The target was a gamma-glutamylcyclotransferase AIG2-like domain-containing protein from Hymenobacter, and the binder was an antibody Fv.

Target sequence: MLGHLQFRALSPDEQTAYVFIYGTYLAQRYELEYGINLYHLDTFFCEVWVCQVQSEVVRLRSFTSRQPLLPYAALVRLPAL

Starting design: VH: QVQLVQSGAEVKKPGSSVKVSCKASGGTLSEYDVSWVRQAPGQGLEWMGSIVHDLGIINYAQKFQGRVTITADESTSTAYMELSSLRSEDTAVYYCARALNPLDIHWGQGTLVTVSS VL: DIQMTQSPSSVSASVGDRVTITCRASQGIYIALNWYQQKPGKAPKLLIYAASRLQSGVPSRFSGSGSGTDFTLTISSLQPEDFATYYCQQAFPGYTFGQGTKVEIK

All structures and binding outcomes here were computed, and none was measured in an experiment. Numbering is sequential along each chain; H: and L: mark the heavy and light chains, and target residues have no prefix.

In the starting pose, H:D33 of CDR-H1 hydrogen-bonded to T24 and H40, CDR-H2 lay across Y25, L26, H40, F45 and V76, and CDR-H3 touched Y22. CDR-L1 rested on T16 and F20 of a target helix, while CDR-L3 reached F20, Y25, Y39, V50 and V57.

## Variant 1: H:V52H

With H:V52H in CDR-H2, predicted affinity fell. The valine had rested against H40, and the variant gave no reliable pose. A larger, polar ring may have fitted poorly beside the target's own histidine.

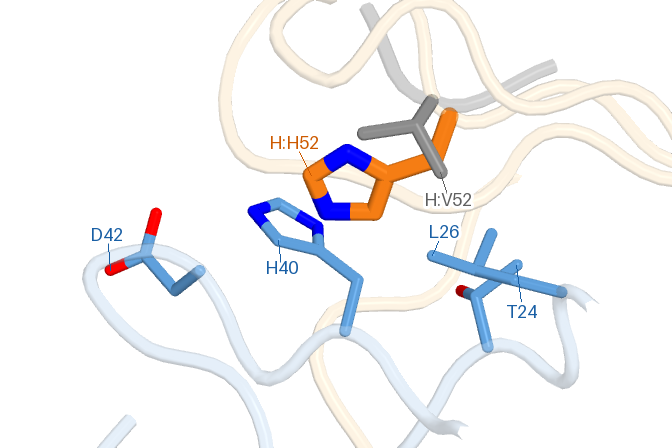
H:V52H laid onto the earlier pose near T24, L26, H40 and D42, with the old side chain gray, the new one orange and target residues blue. Only one of the repeated predictions is pictured each time, with dashes for its possible hydrogen bonds; only those that persist from model to model count as bonds in the text.

## Variant 2: H:N59L

H:N59L, also in CDR-H2, brought a predicted loss. Asparagine had lain against the strand residues Y25 and L26. Leucine is similar in size, so the polar amide may have mattered, but the new pose was too uncertain to tell.

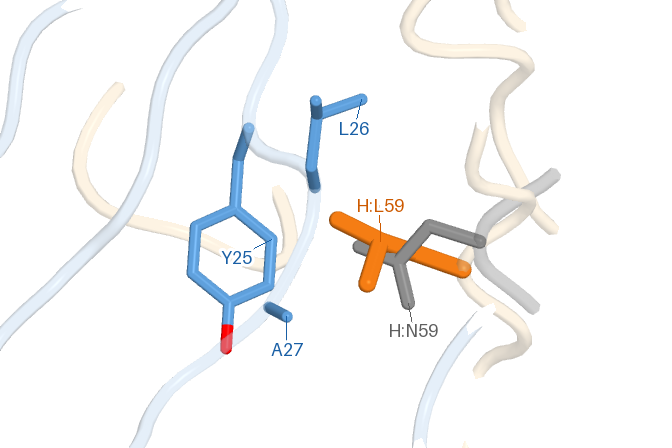
H:N59L laid onto the earlier pose beside Y25, L26 and A27.

## Variant 3: H:P102L

The CDR-H3 substitution H:P102L left predicted affinity about level and was not kept. Leucine retained the Y22 contact and added a backbone hydrogen bond with I21. Elsewhere, H:H53 met H40 and the L:F92 backbone bonded to N37, yet these additions gave no clear benefit.

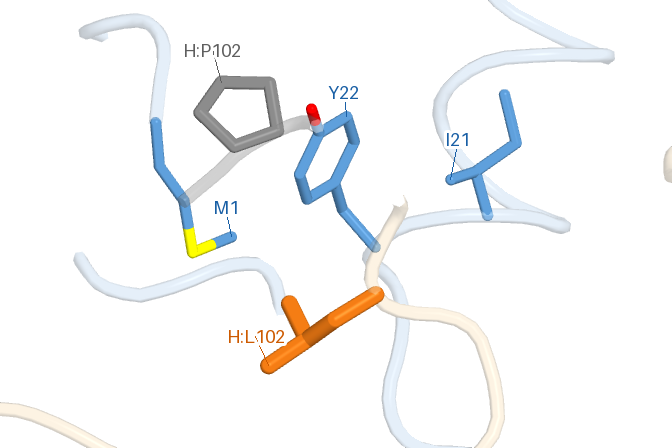
H:P102L near M1, I21 and Y22, with the old binder laid onto the new pose.

## Variant 4: L:F92L

L:F92L in CDR-L3 lowered predicted affinity. The phenylalanine had nestled against F20, V50 and V57, its backbone bonded to Y39. No dependable pose emerged with leucine, which probably covered this hydrophobic patch less well than a broad aromatic ring.

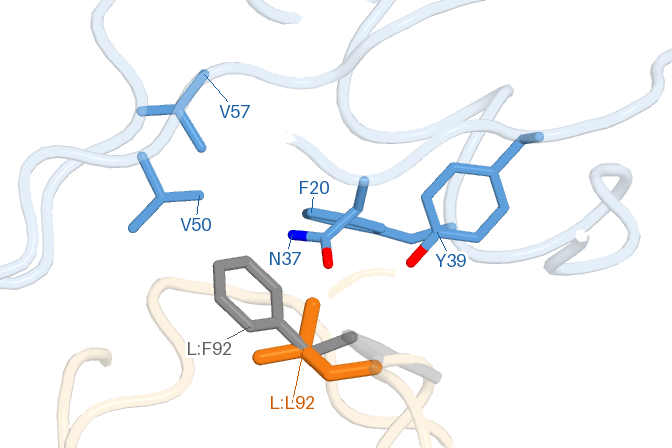
L:F92L among F20, N37, Y39, V50 and V57.

## Variant 5: L:P93A

L:P93A in CDR-L3 produced a large predicted gain and became the running best. Alanine touched Y25 as proline had. L:F92 gained packing and a backbone hydrogen bond with N37, while L:A91 lost its backbone bond to Y39. Removing proline's constraint may have let the loop settle better; the N37 bond alone was an unlikely cause, having also appeared with H:P102L.

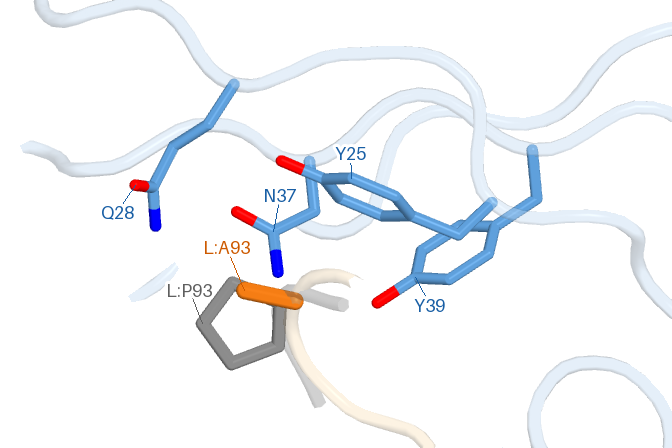
L:P93A beside Y25, Q28, N37 and Y39.

## Variant 6: L:A93I

After L:A93I at the same position, predicted affinity held roughly steady, so alanine stayed. Isoleucine kept Y25 and also reached Q28, and H:A99 met Y22. The tie suggested that being free of proline mattered more here than side-chain size.

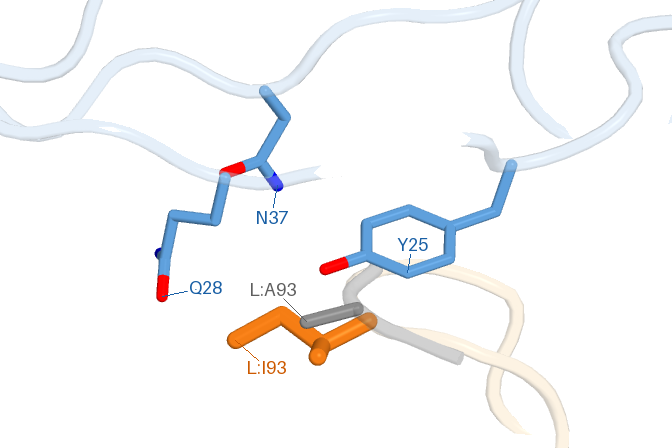
L:A93I with Y25, Q28 and N37.

## Variant 7: L:A32F

L:A32F in CDR-L1 caused a large predicted loss. The alanine methyl had sat directly against F20, where there was probably no room for another ring. The variant could not be placed with confidence.

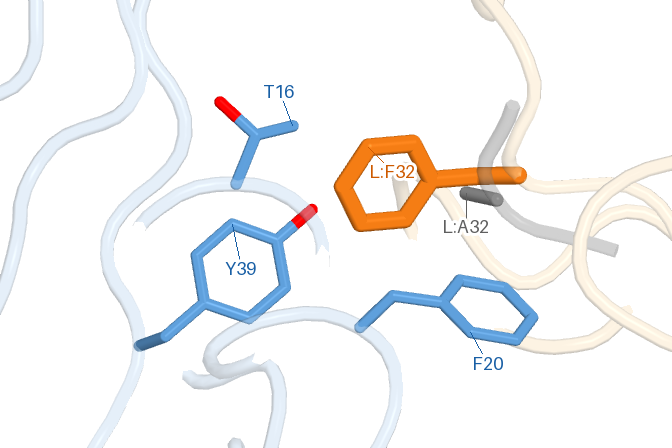
L:A32F near T16, F20 and Y39.

## Variant 8: H:D33E

H:D33E in CDR-H1 made little difference to predicted affinity and was dropped. The longer acid still touched T24 but lacked aspartate's hydrogen bonds to T24 and H40. The pose shifted: H:V52 left H40, and H:I57 exchanged V76 and L78 for Y72. New hydrogen bonds from H:N59 to Y25 and from the H:L100 backbone to T24 may have offset the losses.

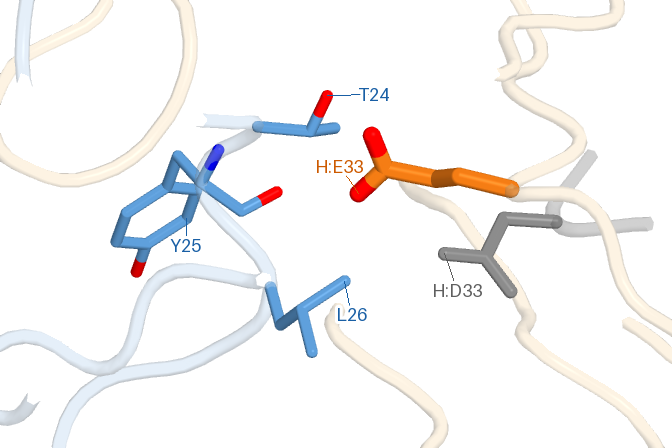
H:D33E by T24, Y25 and L26, with the old binder laid onto the new pose.

## Variant 9: H:N101G

With H:N101G in CDR-H3, predicted affinity hardly moved, and the running best stood. Asparagine had only grazed M1 and Y22, and glycine grazed Y22, so little seemed to depend on this side chain. L:I31 picked up A17 while H:P102 lost Y22.

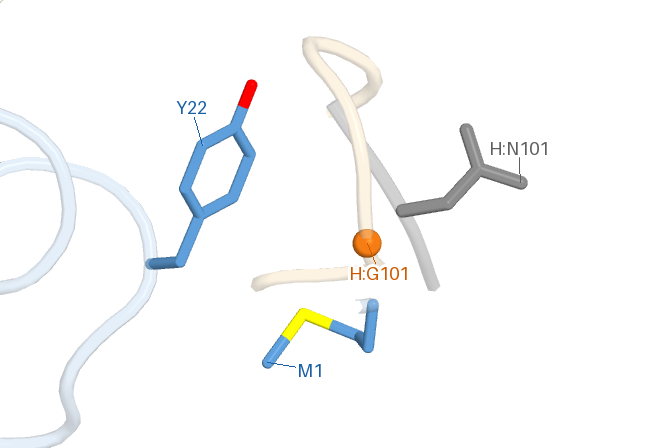
H:N101G beside M1 and Y22.

## Variant 10: H:I57L

H:I57L in CDR-H2 gave neither a clear predicted gain nor a loss and was set aside. In the running best, isoleucine contacted L26, V76 and L78. Leucine kept L26 and L78, apparently enough for a similar hydrophobic fit.

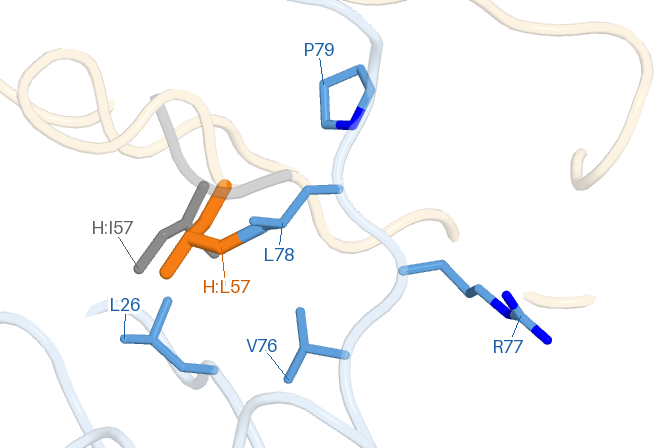
H:I57L with L26, V76, R77, L78 and P79.

## Variant 11: H:D33L

With H:D33L in CDR-H1, predicted affinity rose, and the substitution joined L:P93A in the running best. Leucine stayed against T24, giving up the hydrogen bonds to T24 and H40. As the pose shifted, the H:L100 backbone bonded to T24, and L:I31 and L:A50 closed on I21; H:V52 left H40, and H:I57 left V76 and L78.

Glutamate had produced the H:L100 bond too, without a predicted gain. Leucine's advantage may therefore have come from not burying a charge, or from the added packing on I21.

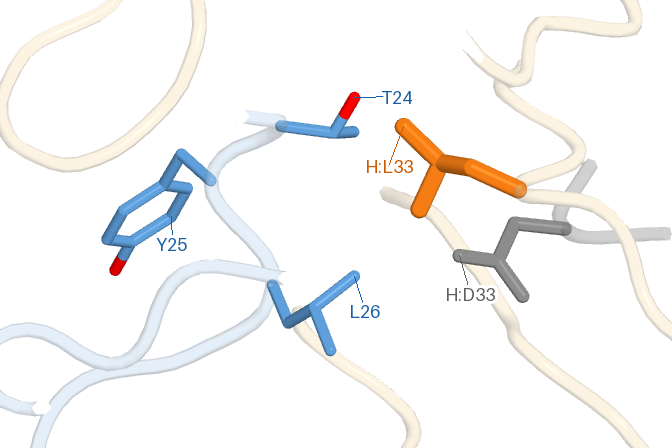
H:D33L by T24, Y25 and L26, with the old binder laid onto the new pose.

## Variant 12: L:F92P

L:F92P in CDR-L3 made predicted affinity fall sharply and left no trustworthy pose. Phenylalanine had covered F20 and V50, with backbone hydrogen bonds to N37 and Y39. Proline lacks both the aromatic ring and a backbone NH, so it plausibly disturbed both kinds of contact.

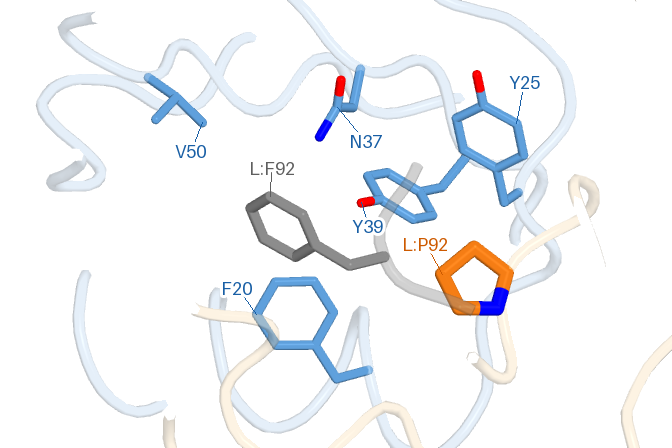
L:F92P laid onto the earlier pose among F20, Y25, N37, Y39 and V50.

## Variant 13: L:G94L

For L:G94L in CDR-L3, the result was a large predicted loss. Leucine packed against Y25, which glycine had only brushed, but L:Y30 lost T16 and L:F92 lost V50. The loop may have needed glycine's small size or backbone freedom to seat its neighbours.

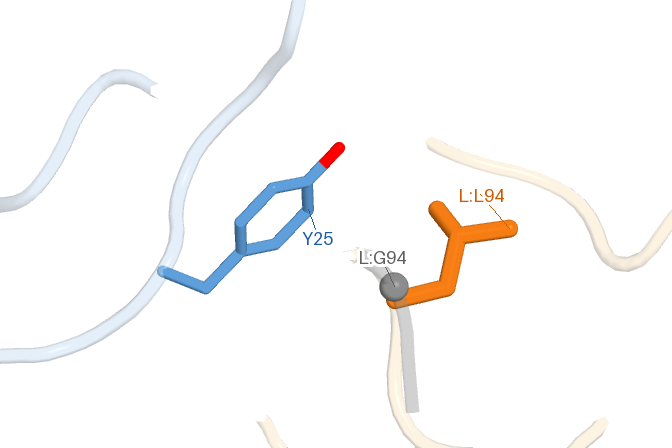
L:G94L next to Y25.

## Variant 14: L:Y30N

L:Y30N in CDR-L1 left predicted affinity much the same, and tyrosine was retained. It had touched T16, F20 and V57 and hydrogen-bonded to the V57 backbone, whereas asparagine kept only F20. The contacts did not explain why this cost so little.

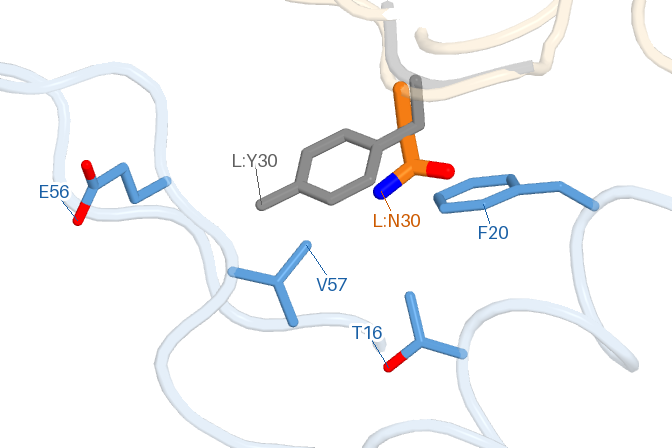
L:Y30N near T16, F20, E56 and V57.

## Variant 15: H:G56F

H:G56F in CDR-H2 was about neutral for predicted affinity and was not carried forward. Both residues made the same backbone-to-backbone hydrogen bond with A74, and the added ring found no packing partner.

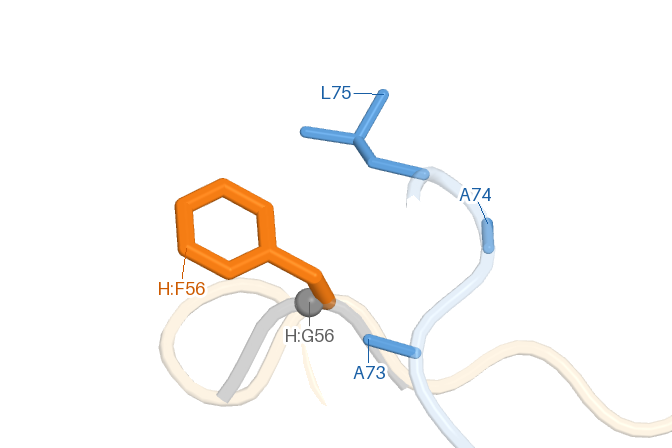
H:G56F alongside A73, A74 and L75.

## Variant 16: L:A32G

L:A32G in CDR-L1 led to a predicted loss. Without the methyl group, the position scarcely reached F20. L:Y30 lost its bond to the V57 backbone and L:I31 lost I21, although L:Y49 gained contact with I21. With phenylalanine also disfavored, alanine seemed well matched to the available space.

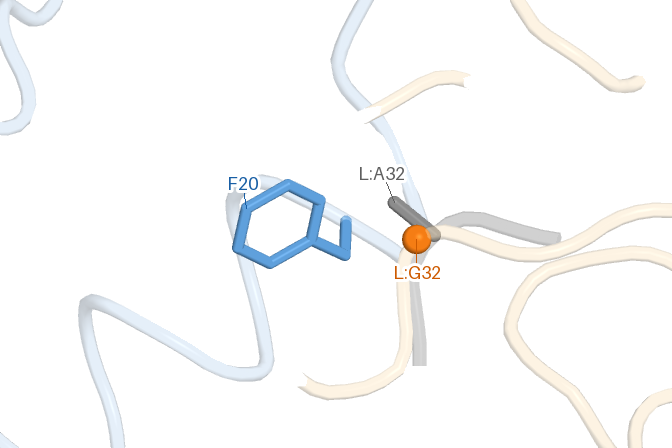
L:A32G beside F20.

## Variant 17: H:A99Q

With H:A99Q in CDR-H3, predicted affinity stayed about where it was, and alanine remained. It had made no lasting target contact, and glutamine only skimmed T24, probably too lightly to matter.

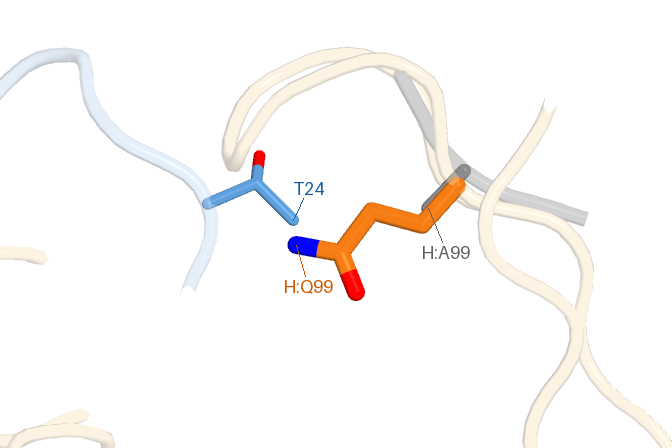
H:A99Q near T24.

## Final design

The best design overall was L:P93A+H:D33L, with a confidently modelled interface and a large predicted gain over the start.

Final sequence: VH: QVQLVQSGAEVKKPGSSVKVSCKASGGTLSEYLVSWVRQAPGQGLEWMGSIVHDLGIINYAQKFQGRVTITADESTSTAYMELSSLRSEDTAVYYCARALNPLDIHWGQGTLVTVSS VL: DIQMTQSPSSVSASVGDRVTITCRASQGIYIALNWYQQKPGKAPKLLIYAASRLQSGVPSRFSGSGSGTDFTLTISSLQPEDFATYYCQQAFAGYTFGQGTKVEIK

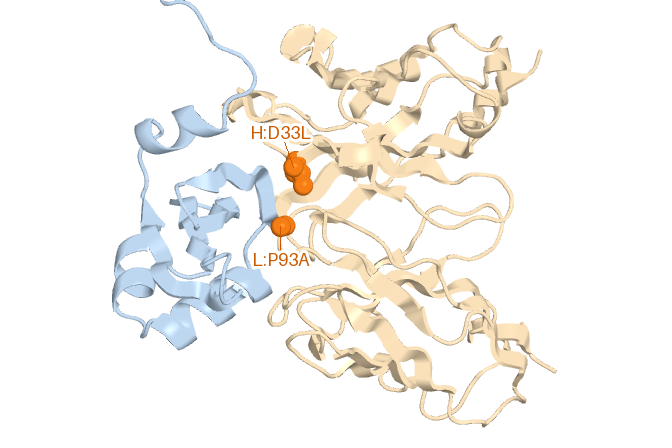
The final complex, with the target pale blue, the binder pale orange and the side chains of L:P93A+H:D33L as orange spheres.

## What this target wants from a binder

The predictions favored close hydrophobic packing on the target helix: an aromatic L:F92 against F20 and V50, a methyl-sized L:A32 against F20, and L:I31, L:A50 and L:R53 around I21. Along the strands, they favored leucine over either acid at H:33, beside T24. CDR-L3 fared best with alanine or isoleucine in place of proline at L:93, and with glycine at L:94. In the final pose, its L:F92 backbone bonded to N37 and Y39, and L:Y95 held Y25.

CDR-H2 supplied aliphatic contacts, H:L55 on F45 and H:I57 on L26 and Y72, with leucine tolerated at H:57 in the earlier pose. Backbone hydrogen bonds from H:D54, H:G56 and H:L100 reached R66, A74 and T24, respectively.

The predictions argued most strongly against proline at L:92 and bulk at L:32 or L:94. They also disfavored glycine at L:32 and, in the starting design, L:F92L, H:V52H and H:N59L. The substitutions tried at L:30, H:56 and in CDR-H3 changed little, and extra contacts alone were a poor guide to predicted affinity.